Engineer: The binder covers a patch of strands, loops and helix on a bacterial aldo/keto reductase.

The target is: MKYRTLGRSGLTVSALGMGAMNLSFGTGKAVDDNTGINVLHAAVDRGITFFDTAQAYGPYINEKLVGKALQPYRDKVVIATKFGFKLEDGVTTGLDSRPENIRAVAEASLKSLKTDYIDLFYQHRVDPCVPIEEVAGTLQDLIKEGKIRHYGLSEAGADTIRRAHAIHPVYKYGELRP

The starting binder, our first template, is: MVIFEIELFLFGDDDDDDDDDDDGFTKEERKEFEDAAEVFKKILKNFGFPNFTEEKFDDGGSFLRLRMRFEKLQ

The predicted pose of the binder on its target:
Amino acid sequence: MKYRTLGRSGLTVSALGMGAMNLSFGTGKAVDDNTGINVLHAAVDRGITFFDTAQAYGPYINEKLVGKALQPYRDKVVIATKFGFKLEDGVTTGLDSRPENIRAVAEASLKSLKTDYIDLFYQHRVDPCVPIEEVAGTLQDLIKEGKIRHYGLSEAGADTIRRAHAIHPVYKYGELRP
Amino acid sequence: MVIFEIELFLFGDDDDDDDDDDDGFTKEERKEFEDAAEVFKKILKNFGFPNFTEEKFDDGGSFLRLRMRFEKLQ
Repeated sequence: MKYRTLGRSGLTVSALGMGAMNLSFGTGKAVDDNTGINVLHAAVDRGITFFDTAQAYGPYINEKLVGKALQPYRDKVVIATKFGFKLEDGVTTGLDSRPENIRAVAEASLKSLKTDYIDLFYQHRVDPCVPIEEVAGTLQDLIKEGKIRHYGLSEAGADTIRRAHAIHPVYKYGELRP
Repeated sequence: MVIFEIELFLFGDDDDDDDDDDDGFTKEERKEFEDAAEVFKKILKNFGFPNFTEEKFDDGGSFLRLRMRFEKLQ
């Protein structure tokens, strides 16, 4: 297994990474824990160290599965997750990247993932109602608190990336999404 | 019906490109990517998800992504 450094300075990961998602938009049924745990453990056994999830996957259920499966390996893996969707009664209803919601999502994701830190925390979609500088500032605060190590932007254009980067360097960007 | 979706990523090498005719992926890395995909298809088949669709995405040399969507059927 070959390895890569993500971003300029930091995360060394396997060249292979995994994202897992239970697709149950609205009323669908989640995959059982045994199936998901076996898939994630097989990924670890093959030397995969980068794992991607999101609060919106399920919602909540996928982060809980990832946390349960990877908790024994936490110091050997890199966990990425995402914020920015508005969730009402288990359904994605829009975007919400207000500073207070970013923080609430980070805290909920830490709990679901059974960890004290997230390696990489992405904005899932740019929220046009919130200046990106406020998003980047909130993420910088979470980095200073040790709750996340790096942040990224999933669907940001070049101008938005430059504005965010001026507040705090964007670690990774691009279409790392389902 | 139950759907389980997996994405495999193959991360590109950021240090050297522009002139690179193989876009930063070795033949061995591409084979490992394909072999990993087959392992997960086999695991999910054994857990009752024999049917899948897959879709490849090429993100301009930053990484390759393979999305596999598995369905648990009747």

Analyst: All structures and binding effects here are computational predictions, not measurements. Substitutions are in the binder, and the residues they touch are the target's.

Engineer: Take F4W, F9H and L10V, in the first strand. F4 touches target N22, V31 and V39; F9 covers G17 to G19 and L176; L10 meets A15 and L16.

Analyst: This candidate ranks far lower. W4 finds contacts, but H9 keeps only G17 and V10 hardly reaches the target, suggesting lost hydrophobic cover.

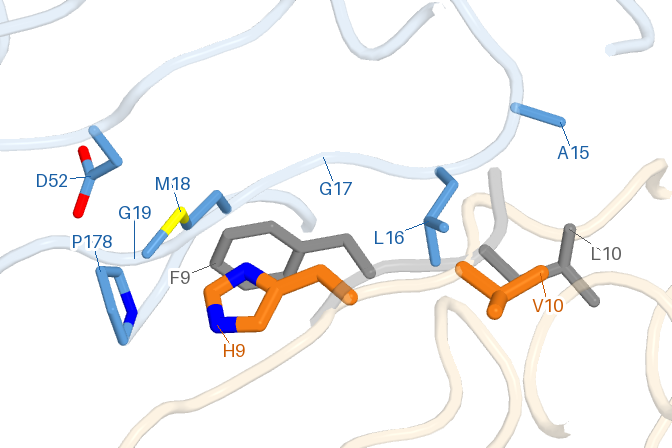
F9H and L10V near target A15 to G19, with old side chains gray, new ones orange and target residues blue. In every panel, a dashed line is a polar contact in that particular model; only those that persist from model to model count as bonds in the text.

Engineer: What about F4A, E7K and E32Y? Besides F4's contacts, E7 pairs with target G19 backbone to backbone, and helix residue E32 touches M1 and L16.

Analyst: They are predicted to weaken binding. K7 and Y32 preserve those contacts while A4 holds none, so the missing ring may matter.

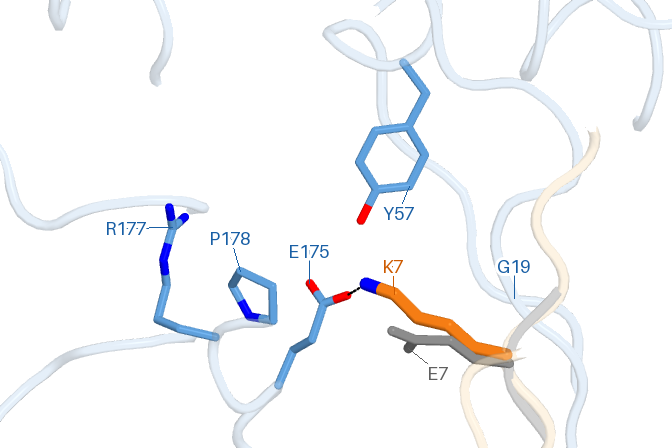
E7K near target G19 and R177.

Engineer: And E7I, L44M and F49G? E7 bonds to target G19, L44 touches V39, and F49 touches V31.

Analyst: A large predicted loss. The G19 bond disappears, M44 only grazes the target and G49 lets go, probably loosening both strand and helix.

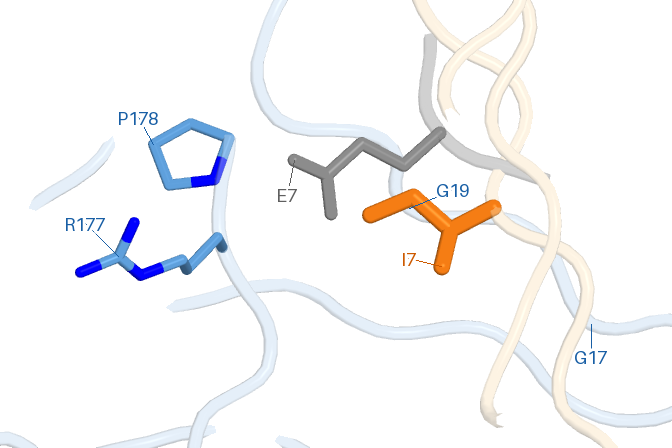
E7I beside target G17 and G19.

Engineer: Next, I6W, G12D and R67W. I6 lies against target M18 and V39, G12 brushes R4, and R67 bonds to R177's backbone and touches P178.

Analyst: Expect a much weaker binder. W6 and D12 reach nothing new, and W67 loses its partners. Tryptophan may also crowd position 6.

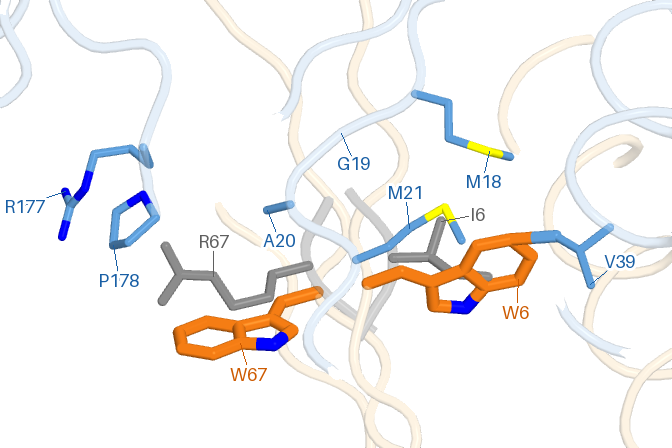
I6W and R67W near target M18, V39 and R177.

Engineer: E7L with A36W? E7 has its G19 bond, and A36 scarcely reaches target L16 and R46.

Analyst: It ranks lower. L7 keeps the bond and W36 spreads over M1, L16, A43, R46 and I48, but binder F40 and L44 lose contacts. The big ring may displace its neighbors.

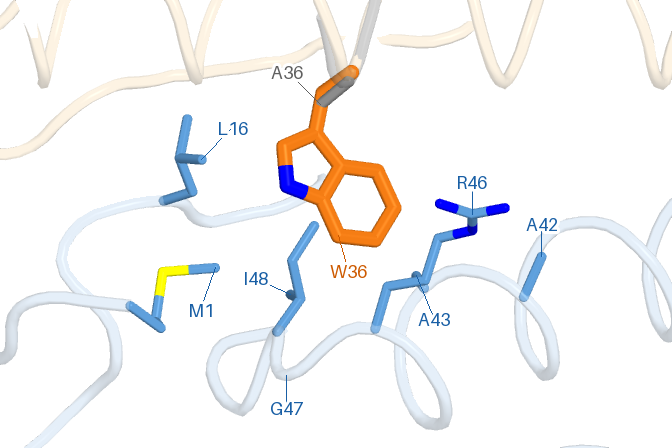
A36W among target L16, R46 and I48.

Engineer: Consider E5D and F40K. E5 pairs with target M21 and touches L23; F40 sits among M18, V39, A42, A43 and I48.

Analyst: The candidate ranks far worse, with no reliable placement on the target. Burying a charge in that hydrophobic patch is a plausible cause.

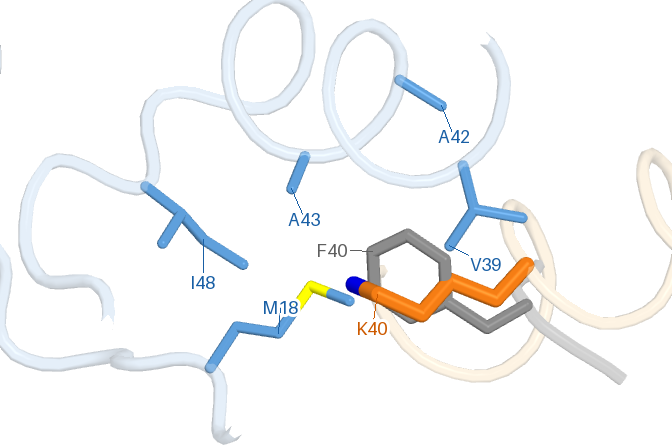
F40K with target M18, V39 and I48.

Engineer: F11M and F63V? F11 touches target L6, V13 and F50 and hydrogen-bonds through its backbone to R4 and A15. F63 meets E175 and L176.

Analyst: The ranking is essentially unchanged. M11 keeps both bonds and reaches F50, and V63 retains L176, so neither ring seems essential.

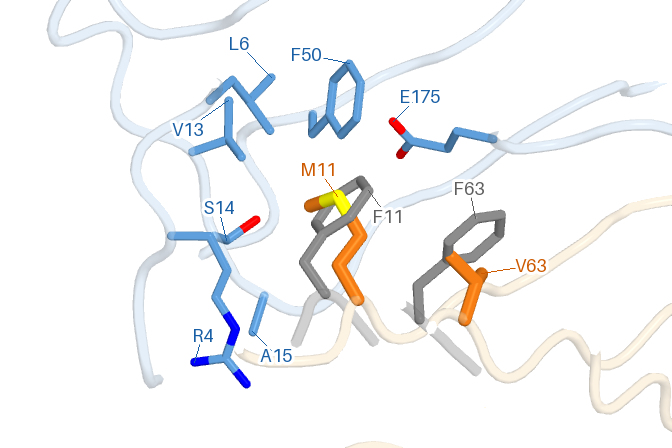
F11M and F63V near target V13, F50 and E175.

Engineer: Suppose L8V, F11S and V39Y. L8 skims target G17, M18 and I48, F11 rests on F50, and binder V39 touches R46.

Analyst: That is a predicted loss, and the binder shifts. V8 meets L16 and Y39 bonds to A42, but S11 keeps only its R4 bond. Serine is probably too small and polar here.

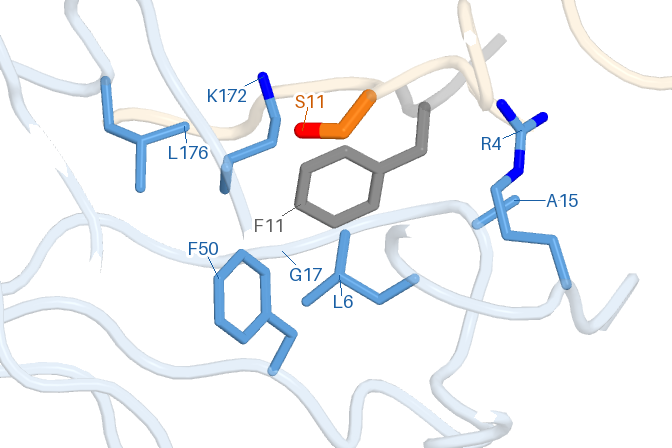
F11S near target R4, A15 and F50.

Engineer: How do E7T, E32I and F40Y fare? The originals contact target G19, the M1 and L16 pair, and the M18 patch, respectively.

Analyst: Far lower in rank. T7 keeps its bond, I32 loses M1, and Y40 bonds to A43 but leaves M18 and I48. A hydroxyl may suit that greasy site poorly.

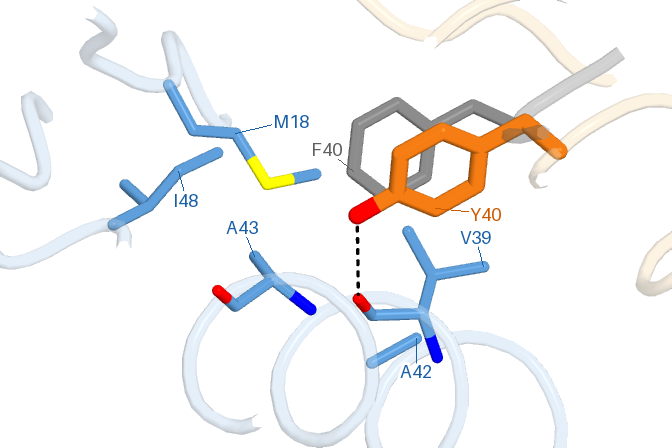
F40Y beside target M18 and A43.

Engineer: L8S and F63H? L8 lightly touches target M18, and F63 lies against E175 and L176.

Analyst: They are predicted to weaken binding sharply, and the pose becomes uncertain. Despite its light contact, L8 may provide a needed hydrophobic core.

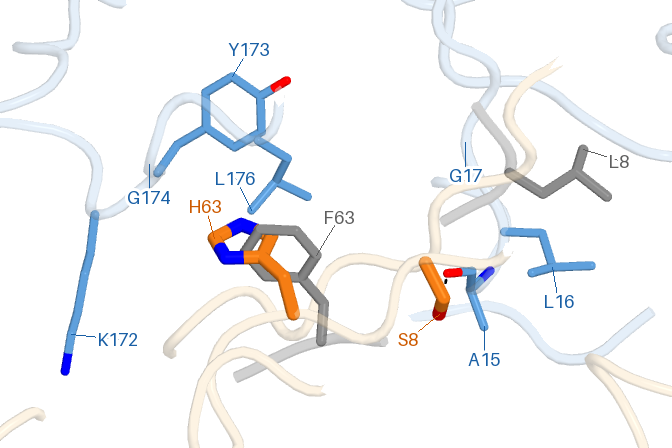
F63H and L8S near target L16, G17 and L176.

Engineer: Now F9I, F11W and G12V. F9 covers target G17 to G19, F11 meets L6, V13 and F50, and G12 brushes R4.

Analyst: This one ranks worse. W11 makes broad contact and V12 changes little, but I9 keeps only G17, as histidine did. Phenylalanine's reach may be needed.

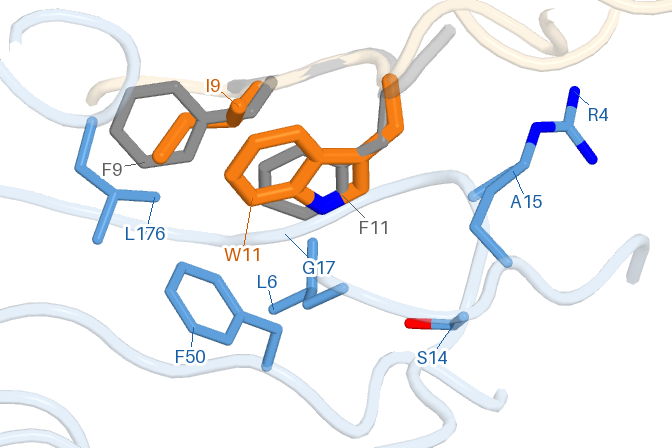
F11W and F9I near target G17 and F50.

Engineer: What of E5R and F33M? E5 pairs with target M21 and touches L23, while F33 touches L16.

Analyst: It is expected to be a stronger binder and becomes the template. R5 pairs with N22's backbone instead, M33 keeps L16, and binder F4 gains T35 and G36 while F9 gains F50. The strand may sit better, though neither substitution is isolated.

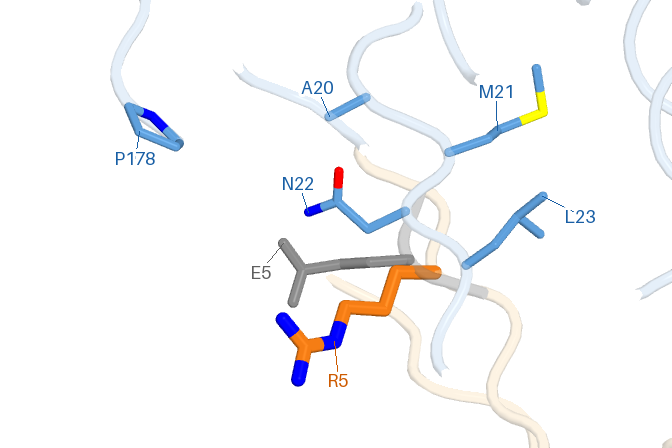
E5R beside target M21, N22 and L23.

Engineer: Then R5Y, T26W and A36Q? R5 bonds to target N22, T26 grazes K2, and A36 grazes L16 and R46.

Analyst: The predicted loss is large. Q36 bonds to R46, but W26 holds nothing, Y5 loses the backbone pairing, and binder F4 leaves T35, G36 and V39. The strand's start probably slips.

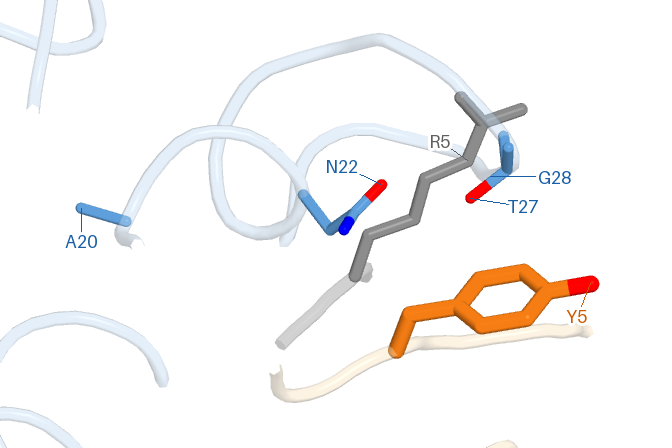
R5Y near target N22 and T27.

Engineer: E32F and A36P? E32 touches target M1, and A36 lies just within reach of L16 and R46.

Analyst: The pair ranks much lower. F32 keeps M1 and P36 skims L16. Contacts explain little, but proline may distort the helix.

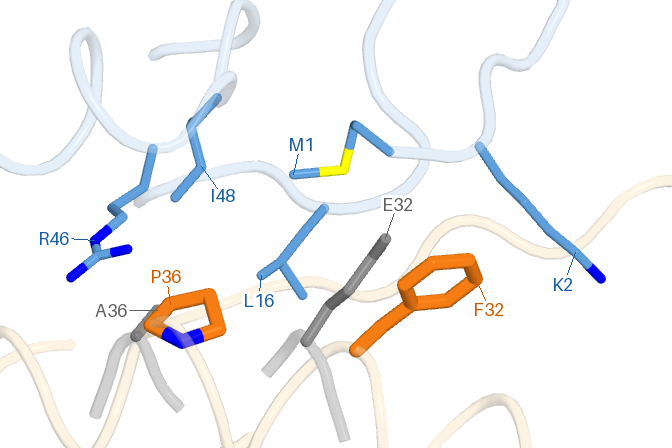
E32F and A36P near target M1, L16 and R46.

Engineer: I3S with M33Y? I3 pairs with target S24's backbone, and M33 touches L16.

Analyst: A far weaker binder is expected. Y33 keeps L16, but S3 loses the pairing and binder F4 again leaves the target helix, suggesting a frayed strand.

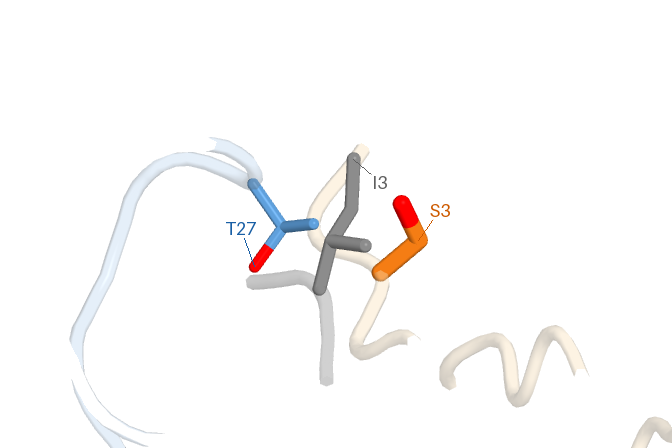
I3S near target T27, with the old binder overlaid on the new pose.

Engineer: A36S and F47H? A36 has little contact, while F47 lies along target N34, T35 and N38.

Analyst: It ranks about level, so the template stays. S36 hydrogen-bonds to R46, and H47 to T35 and N38. This polar rim appears to accept polar partners.

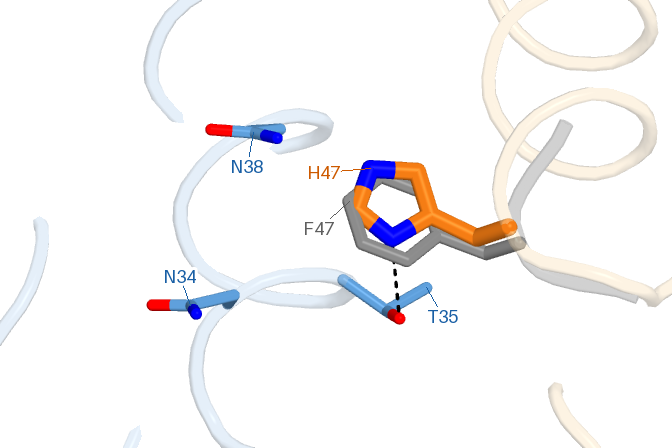
F47H beside target N34, T35 and N38.

Engineer: L8R and D13W? L8 now rests on target M18, and D13 touches R4.

Analyst: The candidate ranks far worse, without a trustworthy pose. As with serine, position 8 may not tolerate polarity, though W13 could contribute.

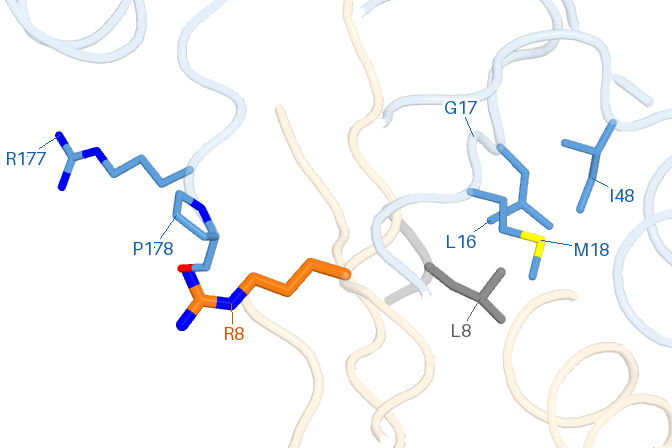
L8R near target M18 and I48, with the variant overlaid on the earlier pose.

Engineer: V2Q, F11L and S62G? V2 touches target V31, F11 contacts R4, L6, V13, A15 and F50, and S62 has no stable partner.

Analyst: They are predicted to strengthen binding and carry forward. L11 keeps both backbone bonds and touches R4 and F50, Q2 brushes K29, and G62 stays free. Leucine appears sufficient, but the contacts don't explain the gain.

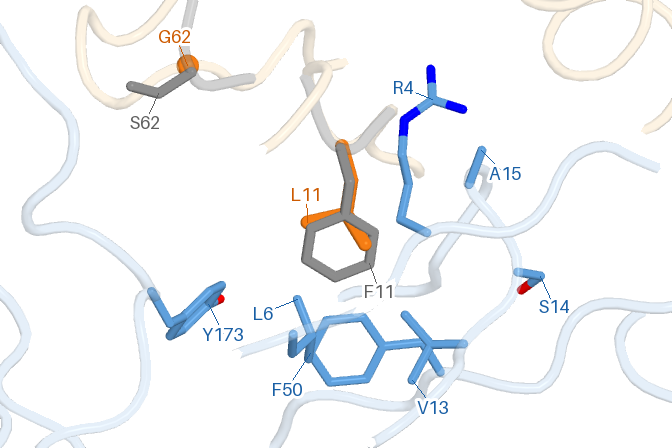
F11L and S62G near target R4, F50 and Y173.

Engineer: Which design comes out best?

Analyst: That one, carrying V2Q, E5R, F11L, F33M and S62G. It ranks above the start, with a confidently predicted interface.

Its sequence is: MQIFRIELFLLGDDDDDDDDDDDGFTKEERKEMEDAAEVFKKILKNFGFPNFTEEKFDDGGGFLRLRMRFEKLQ

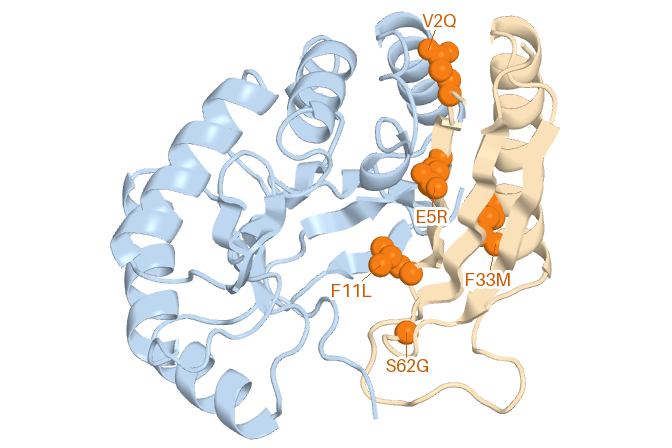
The final complex, with the target pale blue, the binder pale orange and changed side chains as orange spheres.

Engineer: What does this target want from a binder?

Analyst: The predictions favor a strand whose positions 5, 7, 9 and 11 pair with the target backbone at N22, G19, G17 and A15. They favor phenylalanine at 4 and 9, aliphatic residues at 6, 8 and 10, and a medium-sized hydrophobe at 11. On the binder helix, F40 covers target M18 and V39, M33 meets L16, and acidic E29 and E32 pair with R4 and R46. Position 47 can be aromatic or polar like histidine.

Since the substitutions came in groups, the cautions are inferences: avoid polar groups at 8 and 40, serine at 3 or 11, and bulk or proline at 36.